Designing an antibody Fv against a DUF2089 family protein

The binder covers a mostly helical surface of a DUF2089 family protein from the Terrabacteria group. Aromatic and aliphatic side chains there lie beside a short loop, with charged residues around them. All structures and outcomes below are model predictions, untested by experiment.

Target: MNMKNVPEWVLALETEDMEFIKNFVLKSGSLKEIATLYGVSYPTVRLKLDRLIEKIKINDAADNEEFIKFIKKLSIEDRISVEDAKLIIEKYKQEKDEE

Starting Fv: VH: QVHLEESGGGLVKPGGSLRLSCVASGFNIRNYEISWIRQAPGKGLEWLSYIIIKLNFSSNADSMKGRFTISRDNARSSLYLQVHSLRVEDTAVYYCARKSVLNDKGPIAFHHWGQGTLVTVSS VL: QSALTQPPSASGTPGQRVTISCSGSSSNVGIDGVHWYQQLPGTAPKLLIYSNNKRPSGVPDRFSGSRSGTSASLAISGLRSEDEADYYCAADLEGTPLAVFGTGTKVTVL

Binder residues are marked HC (heavy chain) or LC (light chain), and unmarked residues are the target's. Numbering is sequential along each chain. Each candidate is built on, and compared with, the best design so far, the incumbent.

1. HC Leu55→Val + HC Phe57→Met + HC Pro107→Glu is predicted to bind far worse, with no reliable pose. In the starting design, HC Leu55 of CDR-H2 rests against Phe20, Tyr38 and Val40, HC Phe57 against Thr44, Leu47, Lys48 and Arg51, and HC Pro107 of CDR-H3 against Gly39 and Val40. Three nonpolar contacts change together, so none can be singled out.

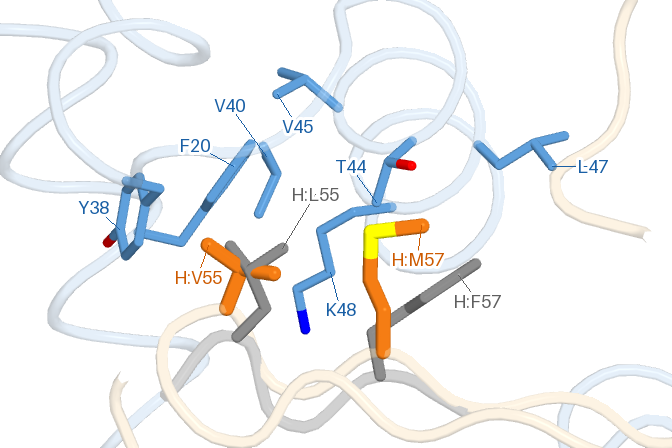
HC Leu55→Val + HC Phe57→Met overlaid on the earlier pose near Phe20, Tyr38 and Leu47, with old side chains gray, new ones orange and target residues blue. The close-ups each come from a single predicted structure, whose polar contacts are dashed; the text goes by what most predictions agree on, which may be fewer bonds.

2. HC Ile52→Val comes out ahead in the prediction and becomes the incumbent. The smaller CDR-H2 side chain still touches Val40, while HC Glu33 gains contact with Val40 and hydrogen bonds to the backbone and side chain of Ser41. Trimming one carbon may let that loop settle closer. This apparently outweighs losing HC Arg30's salt bridge to Glu16 and HC Asn56's hydrogen bonds to Asp17 and Lys48.

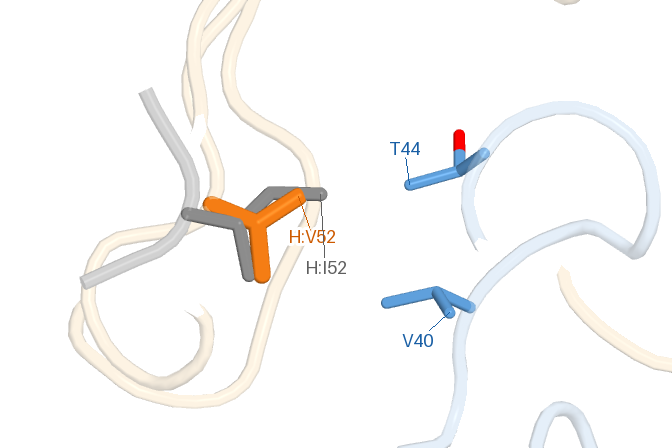
HC Ile52→Val beside Val40 and Thr44.

3. HC Glu33→His + HC Ser58→Asp ranks far lower, and the model cannot place it with confidence. HC Glu33 in CDR-H1 had hydrogen-bonded to Ser41 and Thr44, an arrangement histidine probably cannot copy. HC Ser58 binds Arg51 through backbone, which makes it the less obvious suspect, though neither mutation is isolated.

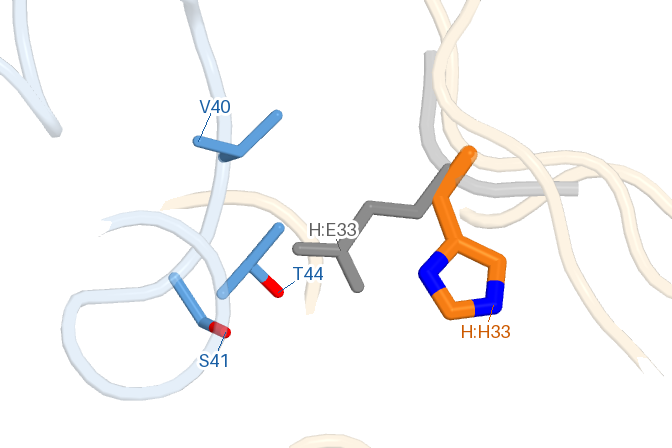
HC Glu33→His with Val40, Ser41 and Thr44.

4. HC Tyr50→Phe + LC Gly95→Glu ranks about level, so the incumbent stays. Without its hydroxyl, the CDR-H2 ring loses a hydrogen bond to Thr44, but it keeps the packing and adds Leu47. LC Glu95 only grazes Arg46, as the glycine did Pro43. New contacts from HC Ser59 to Asp78 and LC Pro97 to Thr44 may offset the loss.

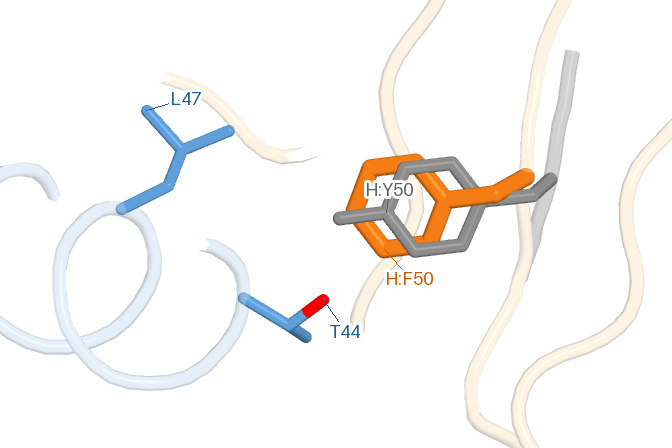
HC Tyr50→Phe next to Thr44 and Leu47.

5. HC Phe57→Leu + LC Thr96→Ser leaves predicted binding about unchanged and is not kept. Leucine retains Leu47, Lys48 and Arg51 but misses Thr44, and LC position 96 brushes Pro43 either way. HC Tyr50 also loses Thr44, which LC Pro97 picks up. A nonpolar side chain without a ring can evidently serve here.

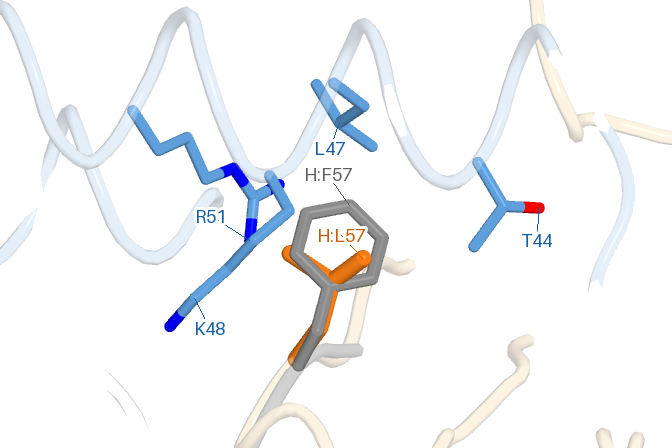
HC Phe57→Leu among Thr44, Leu47, Lys48 and Arg51.

6. HC Tyr50→Thr + HC Phe57→Gln + LC Gly95→Met is far less likely to bind, by the model, and has no dependable pose. Both rings that lay against Thr44 give way to smaller, polar groups. Losing that cover seems a likelier cause than the change at the peripheral LC position 95.

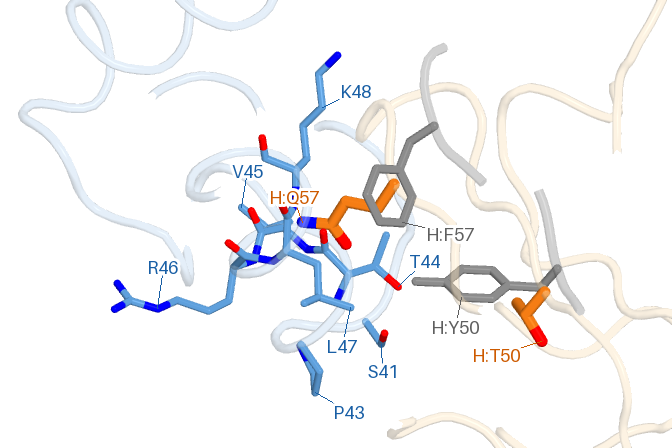
HC Phe57→Gln + HC Tyr50→Thr overlaid on the earlier pose near Thr44, Leu47 and Lys48.

7. HC Phe57→Leu + HC Pro107→Ser + LC Pro97→Leu falls far behind in the prediction. HC Leu57 now holds only Leu47 and Arg51, HC Ser107 gives up the proline's contact with Val40, and HC Glu33 loses Val40 and Ser41. LC Leu97 adds Thr44 without rescuing the design. Since candidate 5 tolerated HC Leu57, suspicion falls on the proline replacements or the combination.

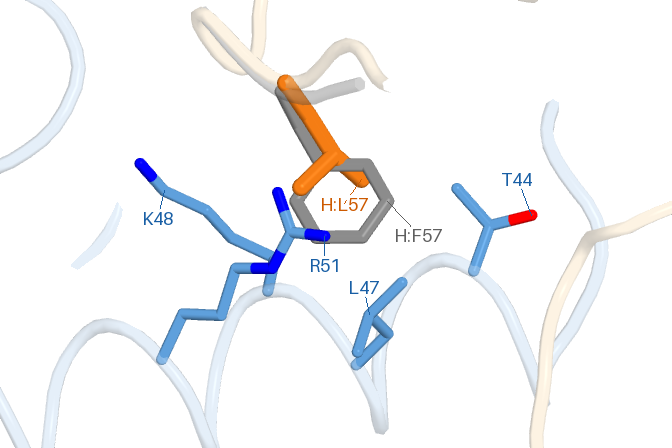
HC Phe57→Leu facing Thr44, Leu47, Lys48 and Arg51.

8. HC Val101→Tyr + LC Pro97→Ala is predicted to bind better, and both mutations carry forward. The CDR-H3 valine had no lasting contact, whereas tyrosine lies against Gly39 and hydrogen-bonds to the backbone of Gly39 and Val40. LC Ala97 in CDR-L3 keeps Pro43 but releases Leu47. The tyrosine's reach is the plausible gain, although it is not tested alone.

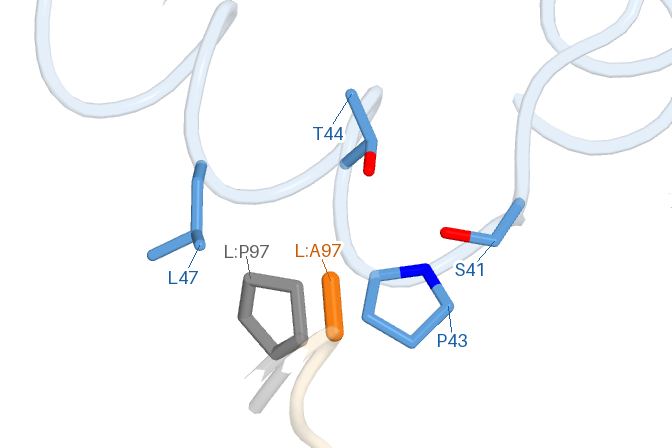
LC Pro97→Ala near Ser41, Pro43, Thr44 and Leu47.

9. HC Ile53→Lys + HC Phe57→Tyr ranks much lower, with no trustworthy pose. HC Ile53 had only skimmed Glu16, and offering that acid a lysine does not save the pair. The added hydroxyl may fit poorly in HC Phe57's site around Leu47, or the lysine may disturb CDR-H2.

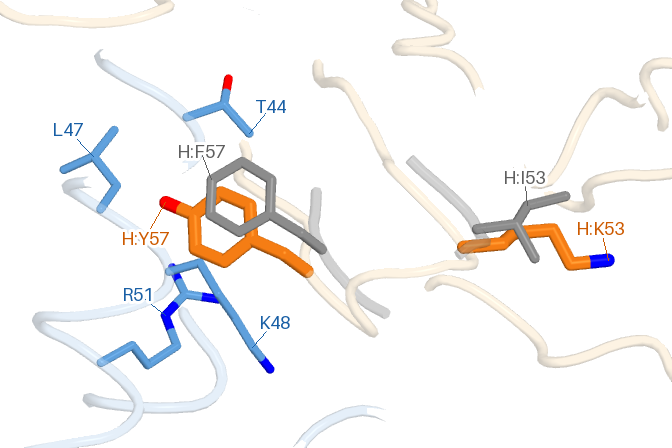
HC Phe57→Tyr + HC Ile53→Lys, with Thr44, Leu47, Lys48 and Arg51 drawn.

10. HC Leu55→Pro is expected to hurt badly, leaving the pose uncertain. Leucine had reached Phe20, Tyr38 and Val40, with a backbone hydrogen bond to Lys48. Proline is shorter and constrains the backbone, so it probably spoils both the packing and the loop's shape.

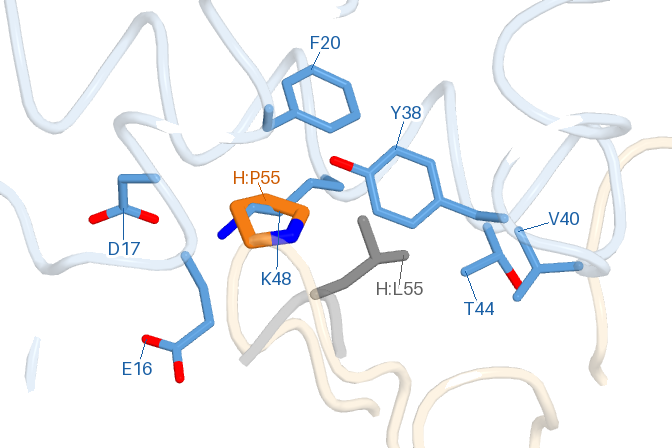
HC Leu55→Pro overlaid on the earlier pose near Phe20, Tyr38, Val40 and Lys48.

11. HC Ser58→Ile makes little difference to the prediction and is set aside. The hydrogen bond to Arg51 survives, as suits a bond made through backbone. HC Leu55 loses Val40 at no clear cost.

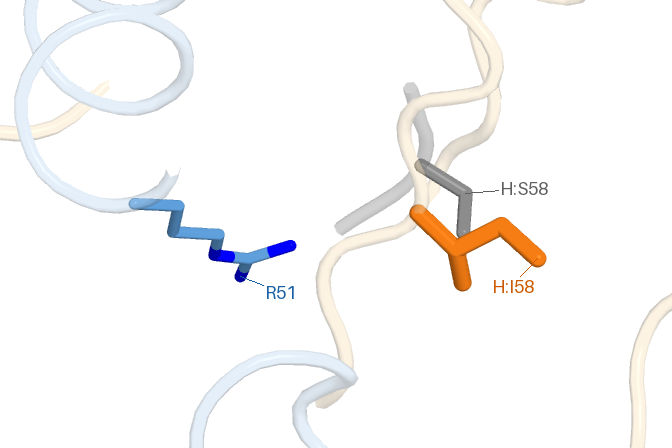
HC Ser58→Ile beside Arg51.

12. HC Lys54→Ala ranks higher and takes over as incumbent. Alanine still meets Tyr38, so the long, charged chain seems unnecessary at this CDR-H2 position. HC Asn60 gains a hydrogen bond to the Asp78 backbone, and HC Leu55 loses Val40. Avoiding a flexible cation at the interface may help, but the contacts do not settle it.

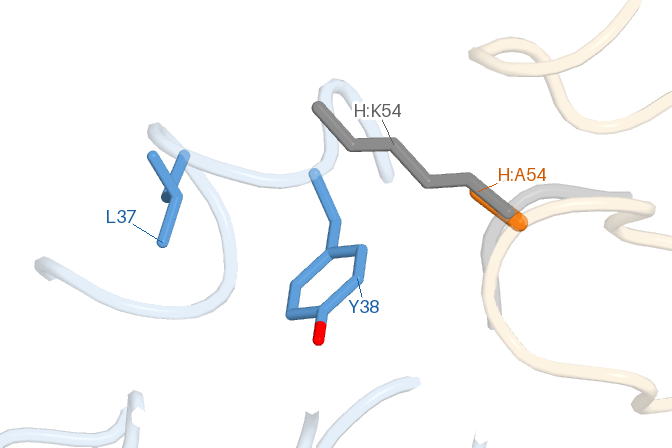
HC Lys54→Ala next to Leu37 and Tyr38.

13. HC Phe57→His is predicted to bind far worse and yields no convincing pose. Histidine keeps a ring but is smaller and more polar. With leucine tolerated in candidate 5, this suggests that Leu47 and the carbon stretches of Lys48 and Arg51 need hydrophobic cover more than aromaticity.

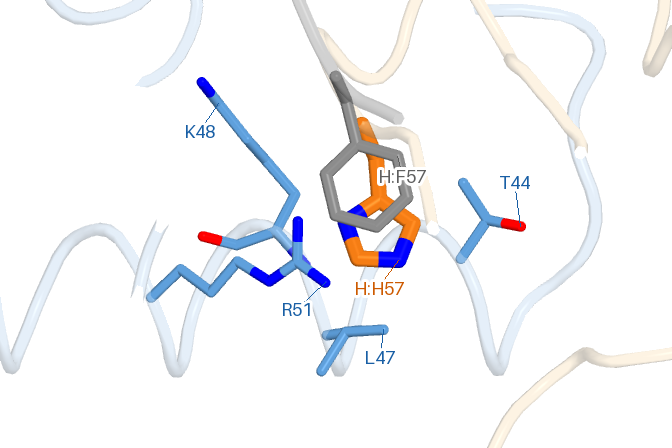
HC Phe57→His overlaid on the earlier pose by Thr44, Leu47, Lys48 and Arg51.

14. HC Tyr50→Phe comes out behind in the prediction. The ring stays on Thr44 but cannot hydrogen-bond to it. HC Glu33 loses Val40 and the Ser41 backbone, and HC Phe57 loses Thr44, despite small gains by HC Pro107 and LC Ala97. The hydroxyl appears useful here, while in candidate 4 the partner mutation or different background may have masked its loss.

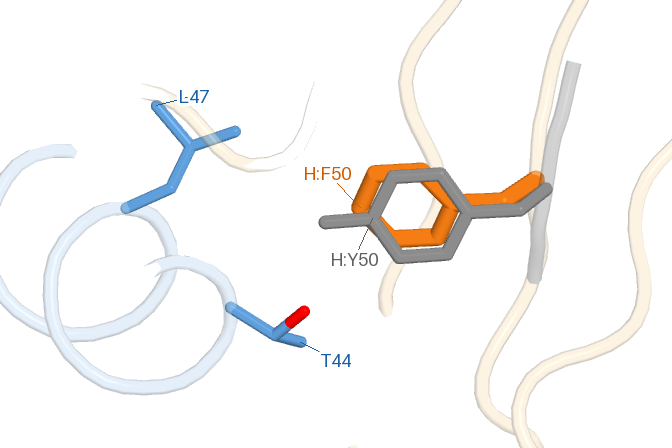
HC Tyr50→Phe against Thr44 and Leu47.

15. HC Asn28→Thr + HC Val52→Ile + HC Ala54→Lys ranks far lower. HC position 28 has no stable contact either way, and the other two mutations undo earlier gains. HC Lys54 still meets Tyr38, but HC Ile52 only skims Val40 and Thr44. HC Glu33 lets go of Val40 and Ser41 as the old bonds to Glu16, Asp17 and Lys48 return. This mirrors candidate 2 and suggests that gripping the loop is worth more.

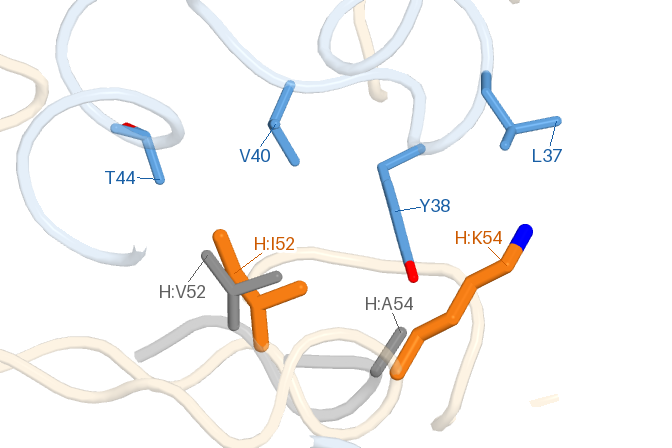
HC Ala54→Lys + HC Val52→Ile near Leu37, Tyr38, Val40 and Thr44.

16. HC Tyr32→Ala + HC Val52→Tyr + HC Leu55→Pro is much less likely to bind, by the model, which finds no settled pose. The proline was already damaging alone. A tyrosine may also crowd Val40 where valine fitted, and the cost of losing HC Tyr32's light touch on Gly39 cannot be separated out.

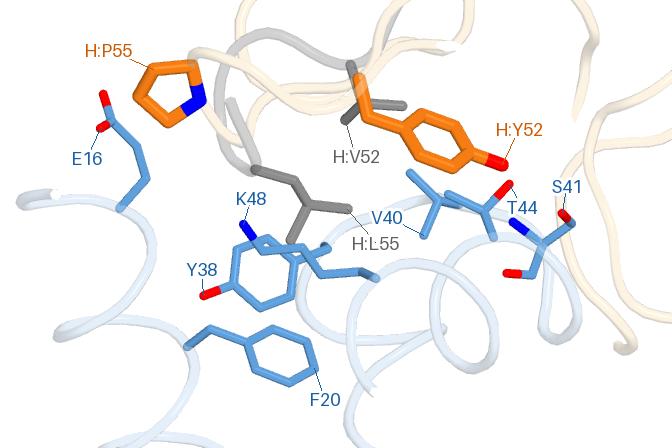
HC Val52→Tyr + HC Leu55→Pro overlaid on the earlier pose near Phe20, Tyr38 and Val40.

17. HC Ser58→Ile + HC Ser59→Met + LC Asp32→Tyr is predicted to bind better and is kept. HC Ile58 preserves the backbone bond to Arg51. HC Met59 trades a hydrogen bond to Asp78 for light contact with Leu47 and Arg51, and HC Asn60 also releases Asp78. LC Tyr32 in CDR-L1 just reaches Pro43, where aspartate had no steady contact. Extra nonpolar cover at the rim may help, but such faint contacts explain little.

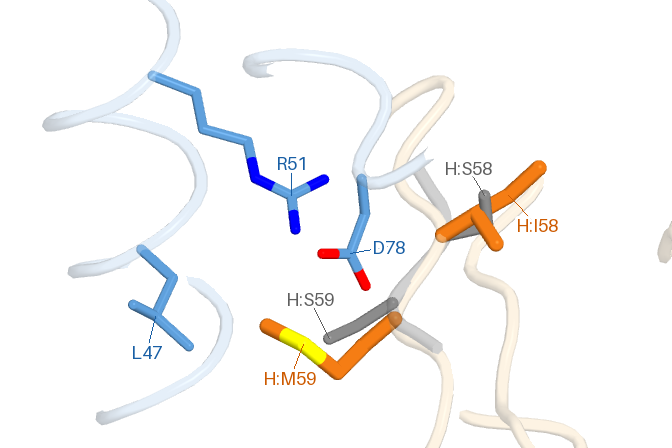
HC Ser58→Ile + HC Ser59→Met with Leu47, Arg51 and Asp78.

Candidate 17 is the best overall and ranks far above the start, with a confidently modelled interface. It carries HC Ile52→Val + HC Lys54→Ala + HC Ser58→Ile + HC Ser59→Met + HC Val101→Tyr + LC Asp32→Tyr + LC Pro97→Ala.

Final Fv: VH: QVHLEESGGGLVKPGGSLRLSCVASGFNIRNYEISWIRQAPGKGLEWLSYIVIALNFIMNADSMKGRFTISRDNARSSLYLQVHSLRVEDTAVYYCARKSYLNDKGPIAFHHWGQGTLVTVSS VL: QSALTQPPSASGTPGQRVTISCSGSSSNVGIYGVHWYQQLPGTAPKLLIYSNNKRPSGVPDRFSGSRSGTSASLAISGLRSEDEADYYCAADLEGTALAVFGTGTKVTVL

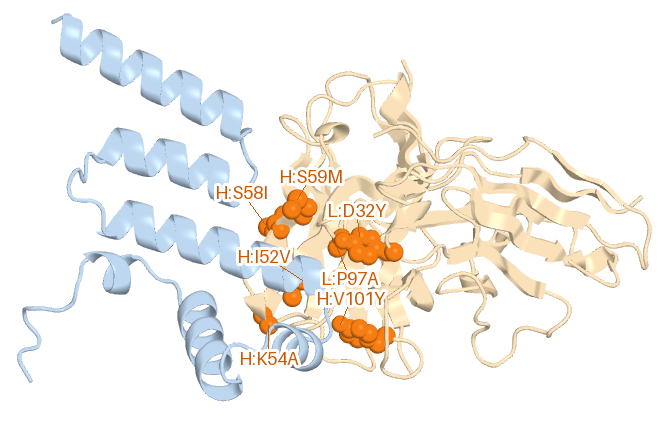
The final complex, with the target pale blue, the binder pale orange and side chains that differ from the start as orange spheres.

The predictions favor a hydrophobic CDR-H2, with HC Leu55 against Phe20 and Tyr38 and HC Phe57 across Thr44, Leu47, Lys48 and Arg51. Beside these they favor small side chains, valine at HC 52 and alanine at HC 54. The stretch from Gly39 to Thr44 suits hydrogen-bonding partners: HC Glu33 for Ser41 and Thr44, HC Tyr50 for Thr44, and probably HC Tyr101 for the loop backbone. HC 58 binds through backbone and accepts serine or isoleucine.

The predictions argue against proline at HC 55, polar replacements at HC 57, more bulk at HC 52 and lysine at HC 54. They also disfavor giving up HC Glu33's hold on the Ser41 backbone, even in exchange for a salt bridge to Glu16.